# Antibody Fv variants against a bAvd-like domain-containing protein

The target was a bAvd-like domain-containing protein from the Patescibacteria group.

Target sequence (possibly a single domain): MISKEKEAYQYWQTLHQNFPKIARFGIGQKIEQSFLSVLELTFTASYLPPEQKVILLGKTISRLDILKFFTQLAWEDKLIPTAKYAELSQKLEEIGRMLGGWRKGLLQKKTPPR

Starting Fv, with heavy (HC) and light (LC) chains each numbered sequentially: VH: QVQLQESGPGLVKPSETLSLTCTVSGFSVSKAMLHWVRQAPGKGLEWLGVIMLGGVTRYNTPFTSRLTISVDTSKNQFSLKLSSVTAADTAVYYCARMESAGLDHWGQGTLVTVSS VL: EIVLTQSPDFQSVTPKEKVTITCRASQSVDSYLHWYQQKPDQSPKLLIKHASTLVSGIPSRFSGSGSGTDFTLTINSLEAEDAATYYCQQDYDSELTFGQGTKLEIK

In silico complex, binder last:
Amino acid sequence: MISKEKEAYQYWQTLHQNFPKIARFGIGQKIEQSFLSVLELTFTASYLPPEQKVILLGKTISRLDILKFFTQLAWEDKLIPTAKYAELSQKLEEIGRMLGGWRKGLLQKKTPPR
Amino acid sequence: QVQLQESGPGLVKPSETLSLTCTVSGFSVSKAMLHWVRQAPGKGLEWLGVIMLGGVTRYNTPFTSRLTISVDTSKNQFSLKLSSVTAADTAVYYCARMESAGLDHWGQGTLVTVSS
Amino acid sequence: EIVLTQSPDFQSVTPKEKVTITCRASQSVDSYLHWYQQKPDQSPKLLIKHASTLVSGIPSRFSGSGSGTDFTLTINSLEAEDAATYYCQQDYDSELTFGQGTKLEIK
Repeated sequence: MISKEKEAYQYWQTLHQNFPKIARFGIGQKIEQSFLSVLELTFTASYLPPEQKVILLGKTISRLDILKFFTQLAWEDKLIPTAKYAELSQKLEEIGRMLGGWRKGLLQKKTPPR
Repeated sequence: QVQLQESGPGLVKPSETLSLTCTVSGFSVSKAMLHWVRQAPGKGLEWLGVIMLGGVTRYNTPFTSRLTISVDTSKNQFSLKLSSVTAADTAVYYCARMESAGLDHWGQGTLVTVSS
Repeated sequence: EIVLTQSPDFQSVTPKEKVTITCRASQSVDSYLHWYQQKPDQSPKLLIKHASTLVSGIPSRFSGSGSGTDFTLTINSLEAEDAATYYCQQDYDSELTFGQGTKLEIK
């Protein structure tokens, strides 16, 4: 799970380094911070009890959606080539499926009977 | 097998809306990015627009006011609507899939004639 | 908008000869340039992606080269079935564009 997030982040770094200076420290920085936030939340969730893990994964998924939105804006502003945006989008969708599946699996577990 | 098939009326009256459907098989529309491309008789290829993952669209600038590209996940279909058509919109219309780079699978194309 | 200009517009060629088609971009597209073949009354077919990567199932006589603004499609030993129109296309920009096409005919 986190290895796919690291892979996507490394791909993003190859895009970010080519941003013009103003955009690199503007929307590029916002994308960078959102990526690191997803990584941090996923890492932290791995150490939580199931109930707290479900809550944090929900927050992680929400942060991933914000990351997708900023990458869309960067593409619309011509900061990311269409071919590269297509590839980044596939990586982010895979991460979303993995996080959603993890959270769904935890929600489907029932409280043990007393 | 990946397959794409365009369908819709072959004749459209001027000022009306051209409406086409791209039915796909061998992949899910929720995991695909799809382009529409047209070719006027005897002319080159003209890109119209794309629908990316998550339903994000981009249209070729001359078409931004007239073009709508959409997806229907329940029917595994993409759609094209081009409003206010003229004879200049007469062309073969293609839908084409983008996996990561280039348009790797194309439909057979459908001729749409706009008759004044 | 990134304009792709192909040369030549038309070429009449003898079988077995080497054919070269060029595509020039109005600004750099790095390696995000692709080549298509379109035979009469058929859909375009992807030949080369990312300037030089041959698509699976395409004969090895086809090759591509270039980066930045200048790209070349080469057919090393032309066959009769290669008579078609060839297009370059970029997906570097948010709006995709095609070259105007190069038509190859057999002498």

Every statement about binding rests on a computed assessment of a predicted interface; neither structures nor outcomes were measured.

## 1. HC M98G

With HC M98G in CDR-H3, predicted affinity fell sharply relative to the starting design. The methionine had rested against target T82, and with glycine in its place the Fv could not be positioned reliably. Glycine has no side chain and frees the backbone, so the swap may have both emptied part of the interface and loosened the loop.

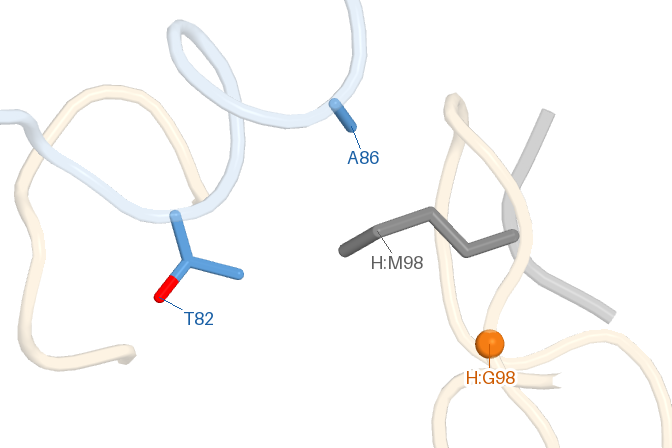
HC M98G near target T82 and A86, with the old side chain in gray, the new residue in orange and target residues in blue. These views use one predicted model apiece and draw its polar contacts as dashes; the description keeps to bonds found in a majority of the models.

## 2. HC M52Y

The CDR-H2 swap HC M52Y caused a large decrease in predicted affinity from the start. Methionine had fitted against target W75, Y85 and A86, a largely nonpolar patch suited to a flexible hydrophobic chain. The variant had no dependable binding mode, possibly because a broad, rigid ring could not adapt to the same space.

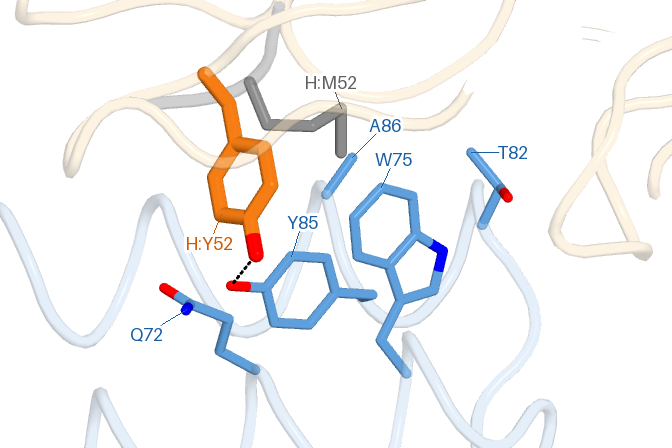
HC M52Y with target Q72, W75, T82, Y85 and A86.

## 3. HC V56E

Predicted affinity fell steeply with HC V56E, also in CDR-H2, and the start remained the best design so far. Valine had lain against target Q72 and W75, whereas the glutamate variant gave no trustworthy model of the complex. One plausible cost was stripping water from a carboxylate beside the tryptophan, with the acidic target E76 nearby.

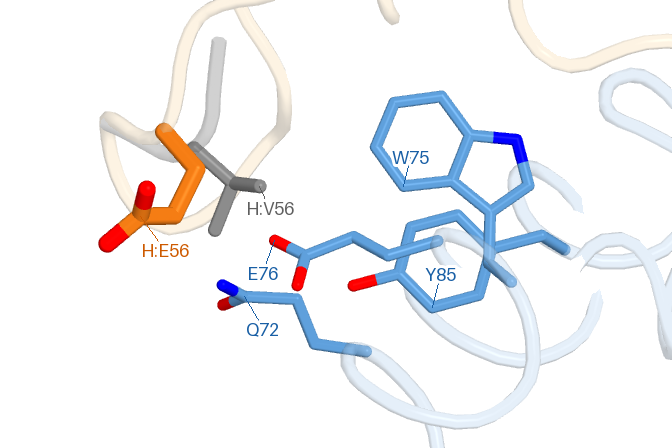
HC V56E with target Q72, W75, E76 and Y85.

## 4. HC L53P and LC D30R

This variant combined HC L53P in CDR-H2 with LC D30R in CDR-L1, and predicted affinity rose over the start. Leucine had contacted target S89, Q90 and E93, while the more compact proline met A86 and Q90. Neither residue at LC position 30 engaged the target consistently.

The Fv also shifted. HC M33 moved from target Q90 onto T82 and A83, and HC R58 formed a salt bridge with target E76. HC V50 left target W75, and the HC E99 backbone lost its hydrogen bond to target Q90. Proline may have stiffened CDR-H2 in a favorable shape, but neither swap was tested alone. Both were carried forward.

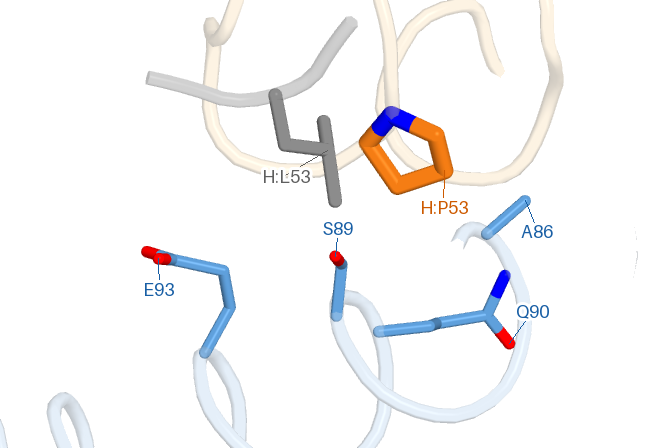
HC L53P with target A86, S89, Q90 and E93.

## 5. LC Y92F

LC Y92F in CDR-L3 left predicted affinity level with the best design so far and was not kept. Tyrosine had leaned on target K78, and phenylalanine reached both K78 and P81. LC D93 gained a backbone hydrogen bond to target T82 but lost its salt bridge to K78, while HC R58 lost its bridge to target E76. The tyrosine hydroxyl appeared dispensable, although these changes could have offset one another.

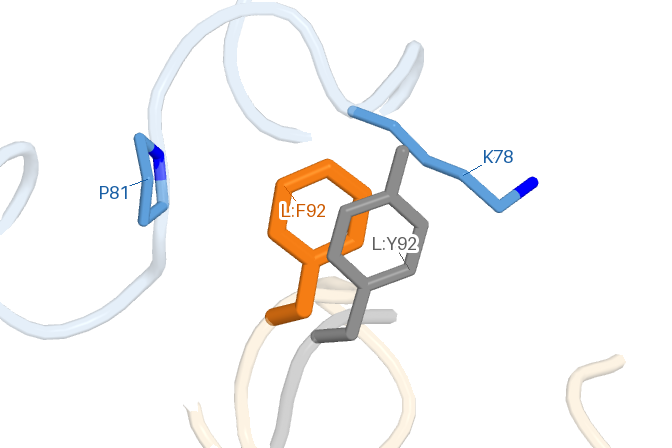
LC Y92F with target K78 and P81.

## 6. HC R58K

Predicted affinity increased with HC R58K in CDR-H2, and this variant became the best design so far. Arginine had lain against target W75 and paired with E76; lysine kept only the tryptophan contact. The contacts did not explain why giving up a salt bridge came with a gain. Lysine's slimmer tip may have fitted better while still offering an aliphatic chain and a positive charge near the indole ring.

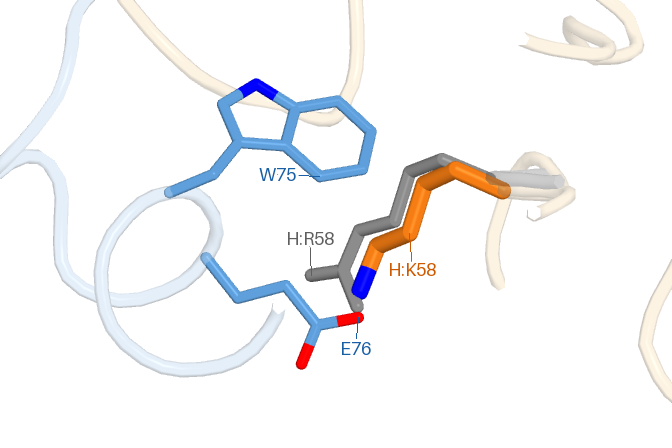
HC R58K with target W75 and E76.

## 7. HC M33A

HC M33A in CDR-H1 produced a large rise in predicted affinity and was carried forward. Methionine had pressed against target T82, A83 and A86, whereas alanine only grazed A86. New contacts formed between HC V50 and target W75 and between HC M98 and target T82. HC P53 moved from target A86 to S89, and LC D93 lost a salt bridge to target K78.

The methionine had probably acted as a wedge, making contacts of its own while keeping neighboring residues from settling onto the target helices.

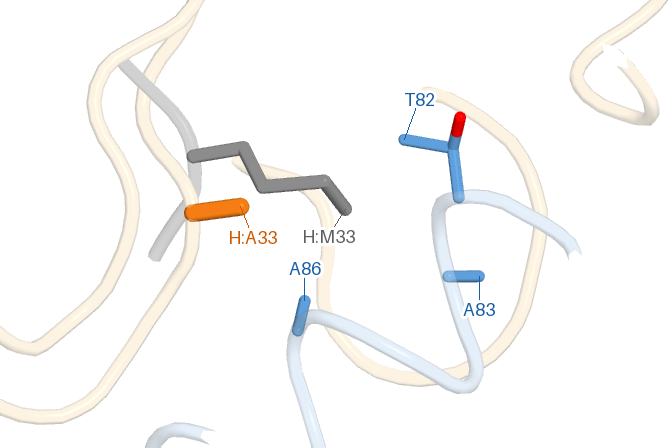
HC M33A with target T82, A83 and A86.

## 8. LC R30G and LC D91S

When LC R30G in CDR-L1 was paired with LC D91S in CDR-L3, predicted affinity decreased from the best design so far, and neither swap was kept. Arginine had brushed target N18, while glycine made no lasting contact. Serine preserved the main-chain hydrogen bond between LC position 91 and target T82.

Elsewhere, HC K31 came close to target R97, placing like charges together. That repulsion or a more flexible CDR-L1 may have contributed, but the loss could not be assigned to either swap.

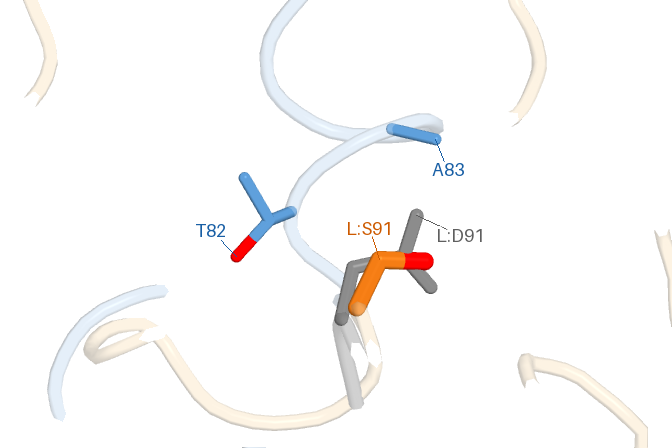
LC D91S with target T82 and A83.

## 9. LC D93S

Predicted affinity held steady with LC D93S in CDR-L3, so aspartate stayed. Both residues lay against target K78 and hydrogen-bonded to T82 through their backbone. The position seemed to depend more on main-chain placement than on negative charge, even next to a lysine.

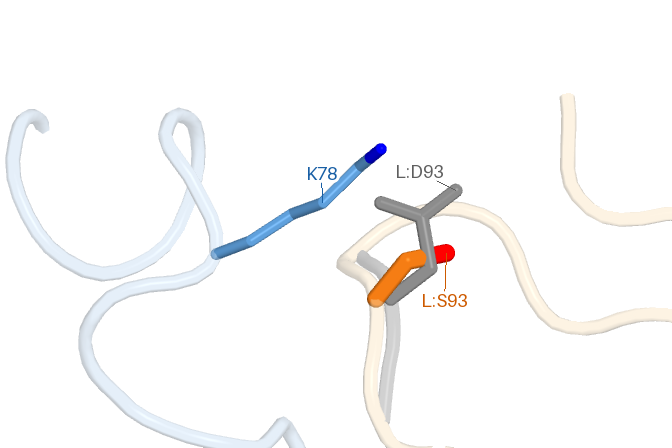
LC D93S with target K78.

## 10. HC K58Q

The swap HC K58Q brought a fall in predicted affinity and was set aside. Glutamine contacted target W75 as lysine had, while HC K31 drew near the like-charged target R97. A neutral amide cannot provide a cation's attraction to an aromatic ring or to the nearby target E76, so the loss of charge was a possible cause.

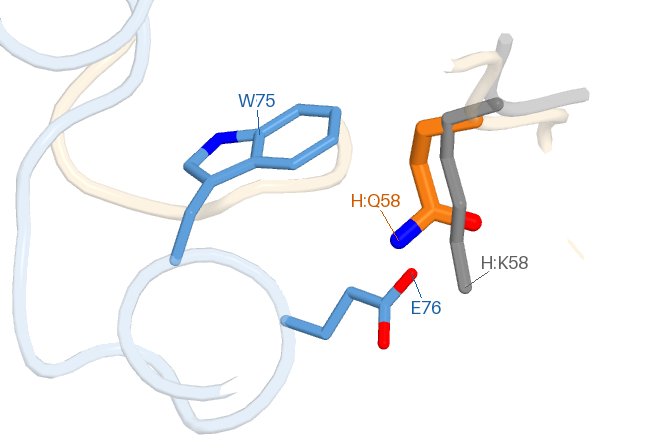
HC K58Q with target W75 and E76.

## 11. HC E99H

HC E99H in CDR-H3 made no appreciable difference to predicted affinity, and the best design so far stood. Glutamate and histidine each had only glancing contact with target A83. Unlike the adjacent HC M98, this side chain seemed too peripheral for its chemistry to matter much.

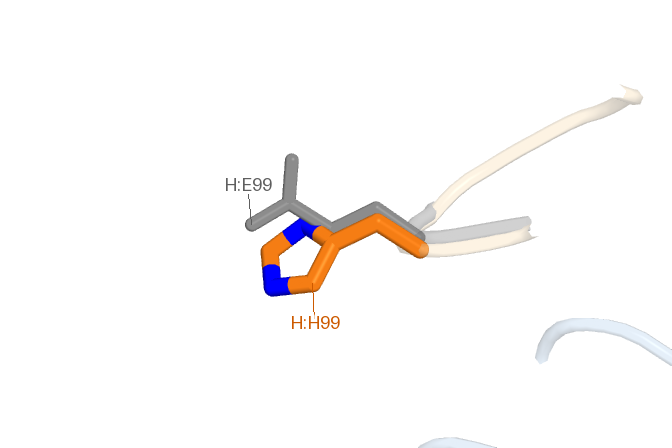
HC E99H, with no target residue close enough to be drawn.

## 12. LC Y32D

With LC Y32D in CDR-L1, predicted affinity was essentially unchanged, and tyrosine was retained. The ring had covered target P81 and K84, while the shorter aspartate reached only P81. Either the K84 contact contributed little or general attraction to that lysine compensated for it, although no salt bridge appeared.

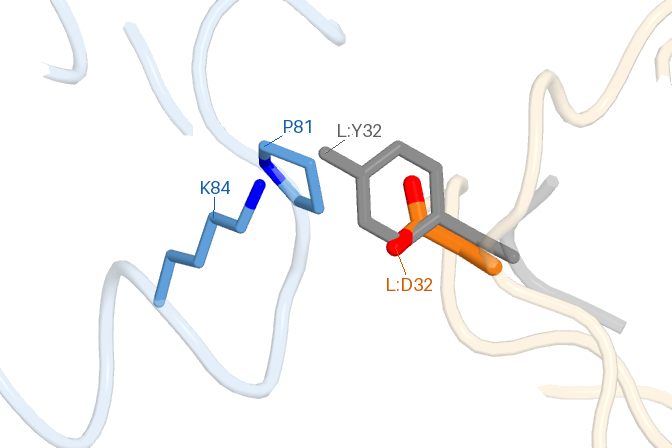
LC Y32D with target P81 and K84.

## 13. HC K31Q and LC S94H

HC K31Q in CDR-H1 and LC S94H in CDR-L3 were made together, and predicted affinity fell below that of the best design so far. Lysine had rested on target Q90, which glutamine scarcely reached. Histidine kept serine's contact with target W75 and extended to K78.

Around target K78, LC D93 gained a salt bridge, but LC Q27 lost its hydrogen bond and LC Y92 its contact. HC V50 also separated from target W75. Crowding by histidine or weaker contact at target Q90 could each have been responsible, and both swaps were dropped.

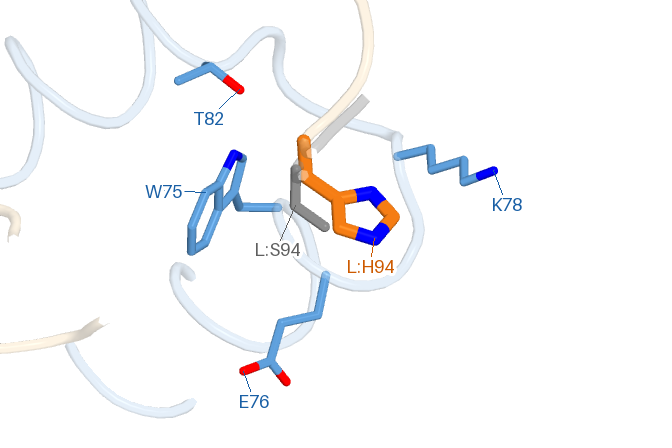
LC S94H with target W75, E76, K78 and T82.

## 14. LC Q27I

The CDR-L1 swap LC Q27I left predicted affinity about the same and was not adopted. Glutamine had hydrogen-bonded to target K78, whereas the nonpolar isoleucine only skimmed it. LC D93 formed a salt bridge with that lysine instead, suggesting that one polar partner could stand in for another.

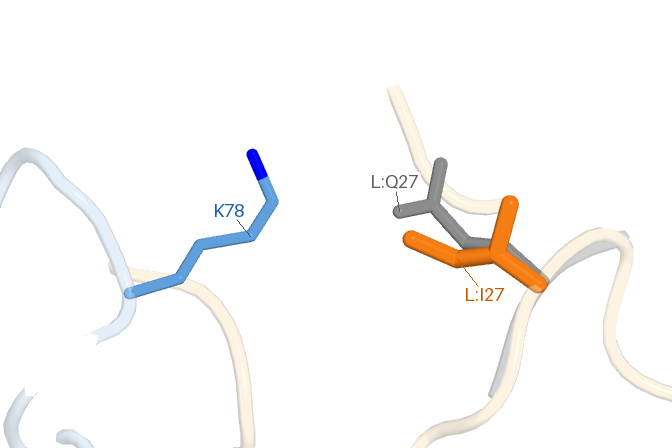
LC Q27I with target K78.

## 15. HC G54K

Predicted affinity decreased sharply with HC G54K in CDR-H2, so glycine stayed. It had made marginal contact with target E93, and lysine lay against that residue without forming a salt bridge. The added contact did not account for the loss. The turn following HC P53 may have required glycine's backbone freedom, or there may have been too little room for a long side chain.

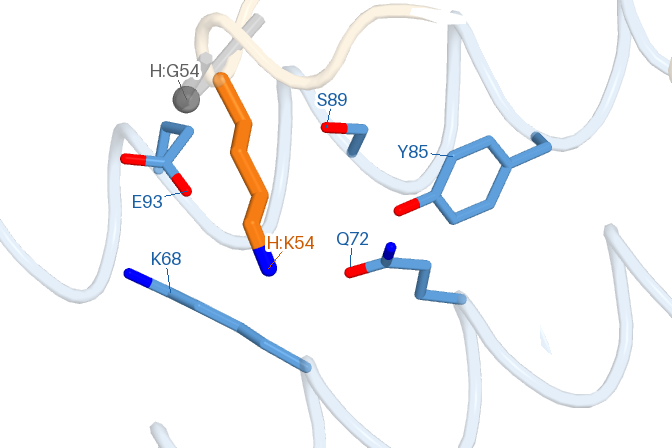
HC G54K with target K68, Q72, Y85, S89 and E93.

## 16. HC K58L

HC K58L led to a large fall in predicted affinity and was not kept. Leucine still contacted target W75. Target K78 gained a salt bridge with LC D93 but lost its hydrogen bond to LC Q27 and its contact with LC Y92.

Arginine, lysine, glutamine and leucine at HC position 58 all touched the tryptophan, so that contact alone did not distinguish them. The series suggested a preference for a slender, positively charged side chain, and leucine was both branched and neutral.

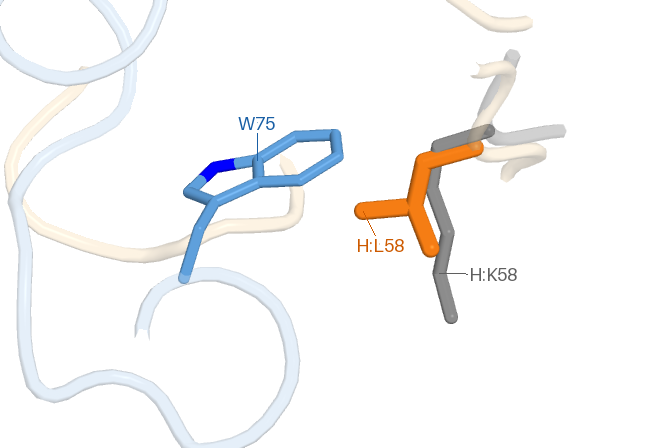
HC K58L with target W75.

## Best design and target preferences

The best design overall was variant 7, which carried HC M33A, HC L53P, HC R58K and LC D30R. Its predicted affinity was far higher than that of the start, and its interface was modelled with confidence.

Final sequence: VH: QVQLQESGPGLVKPSETLSLTCTVSGFSVSKAALHWVRQAPGKGLEWLGVIMPGGVTKYNTPFTSRLTISVDTSKNQFSLKLSSVTAADTAVYYCARMESAGLDHWGQGTLVTVSS VL: EIVLTQSPDFQSVTPKEKVTITCRASQSVRSYLHWYQQKPDQSPKLLIKHASTLVSGIPSRFSGSGSGTDFTLTINSLEAEDAATYYCQQDYDSELTFGQGTKLEIK

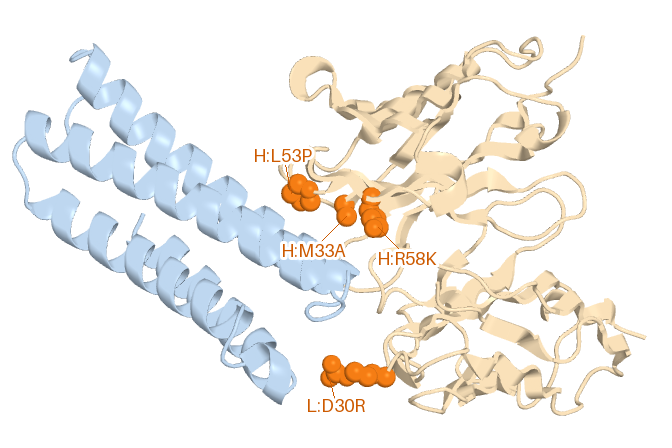
The final complex, with the target in pale blue, the binder in pale orange and side chains that differ from the start as orange spheres.

The predictions favored close, mostly nonpolar contact with the helical surface around target W75, T82 and A86. Flexible methionines suited HC position 52, against target W75, Y85 and A86, and HC position 98, against target T82 and A83. HC V50 and HC V56 supplied compact hydrophobic contacts with target W75 and Q72, respectively, and lysine was the preferred residue of those tried at HC position 58. Small residues were favored nearby: alanine at HC position 33 and glycine at HC position 54. HC P53 met target S89 and Q90, although its benefit was seen only together with LC D30R.

The light chain held target T82 through backbone hydrogen bonds from LC D91 and LC D93 and a contact from LC L96. Its side chains around target K78 and P81 were more forgiving, with single swaps tolerated at LC positions 27, 32, 92 and 93.

The predictions disfavored long side chains at HC positions 33 and 54, tyrosine at 52, glutamate at 56, neutral replacements at 58 and glycine at 98. Overall, they favored side chains sized to let the heavy-chain loops settle against the helices, and an extra salt bridge did not reliably increase predicted affinity.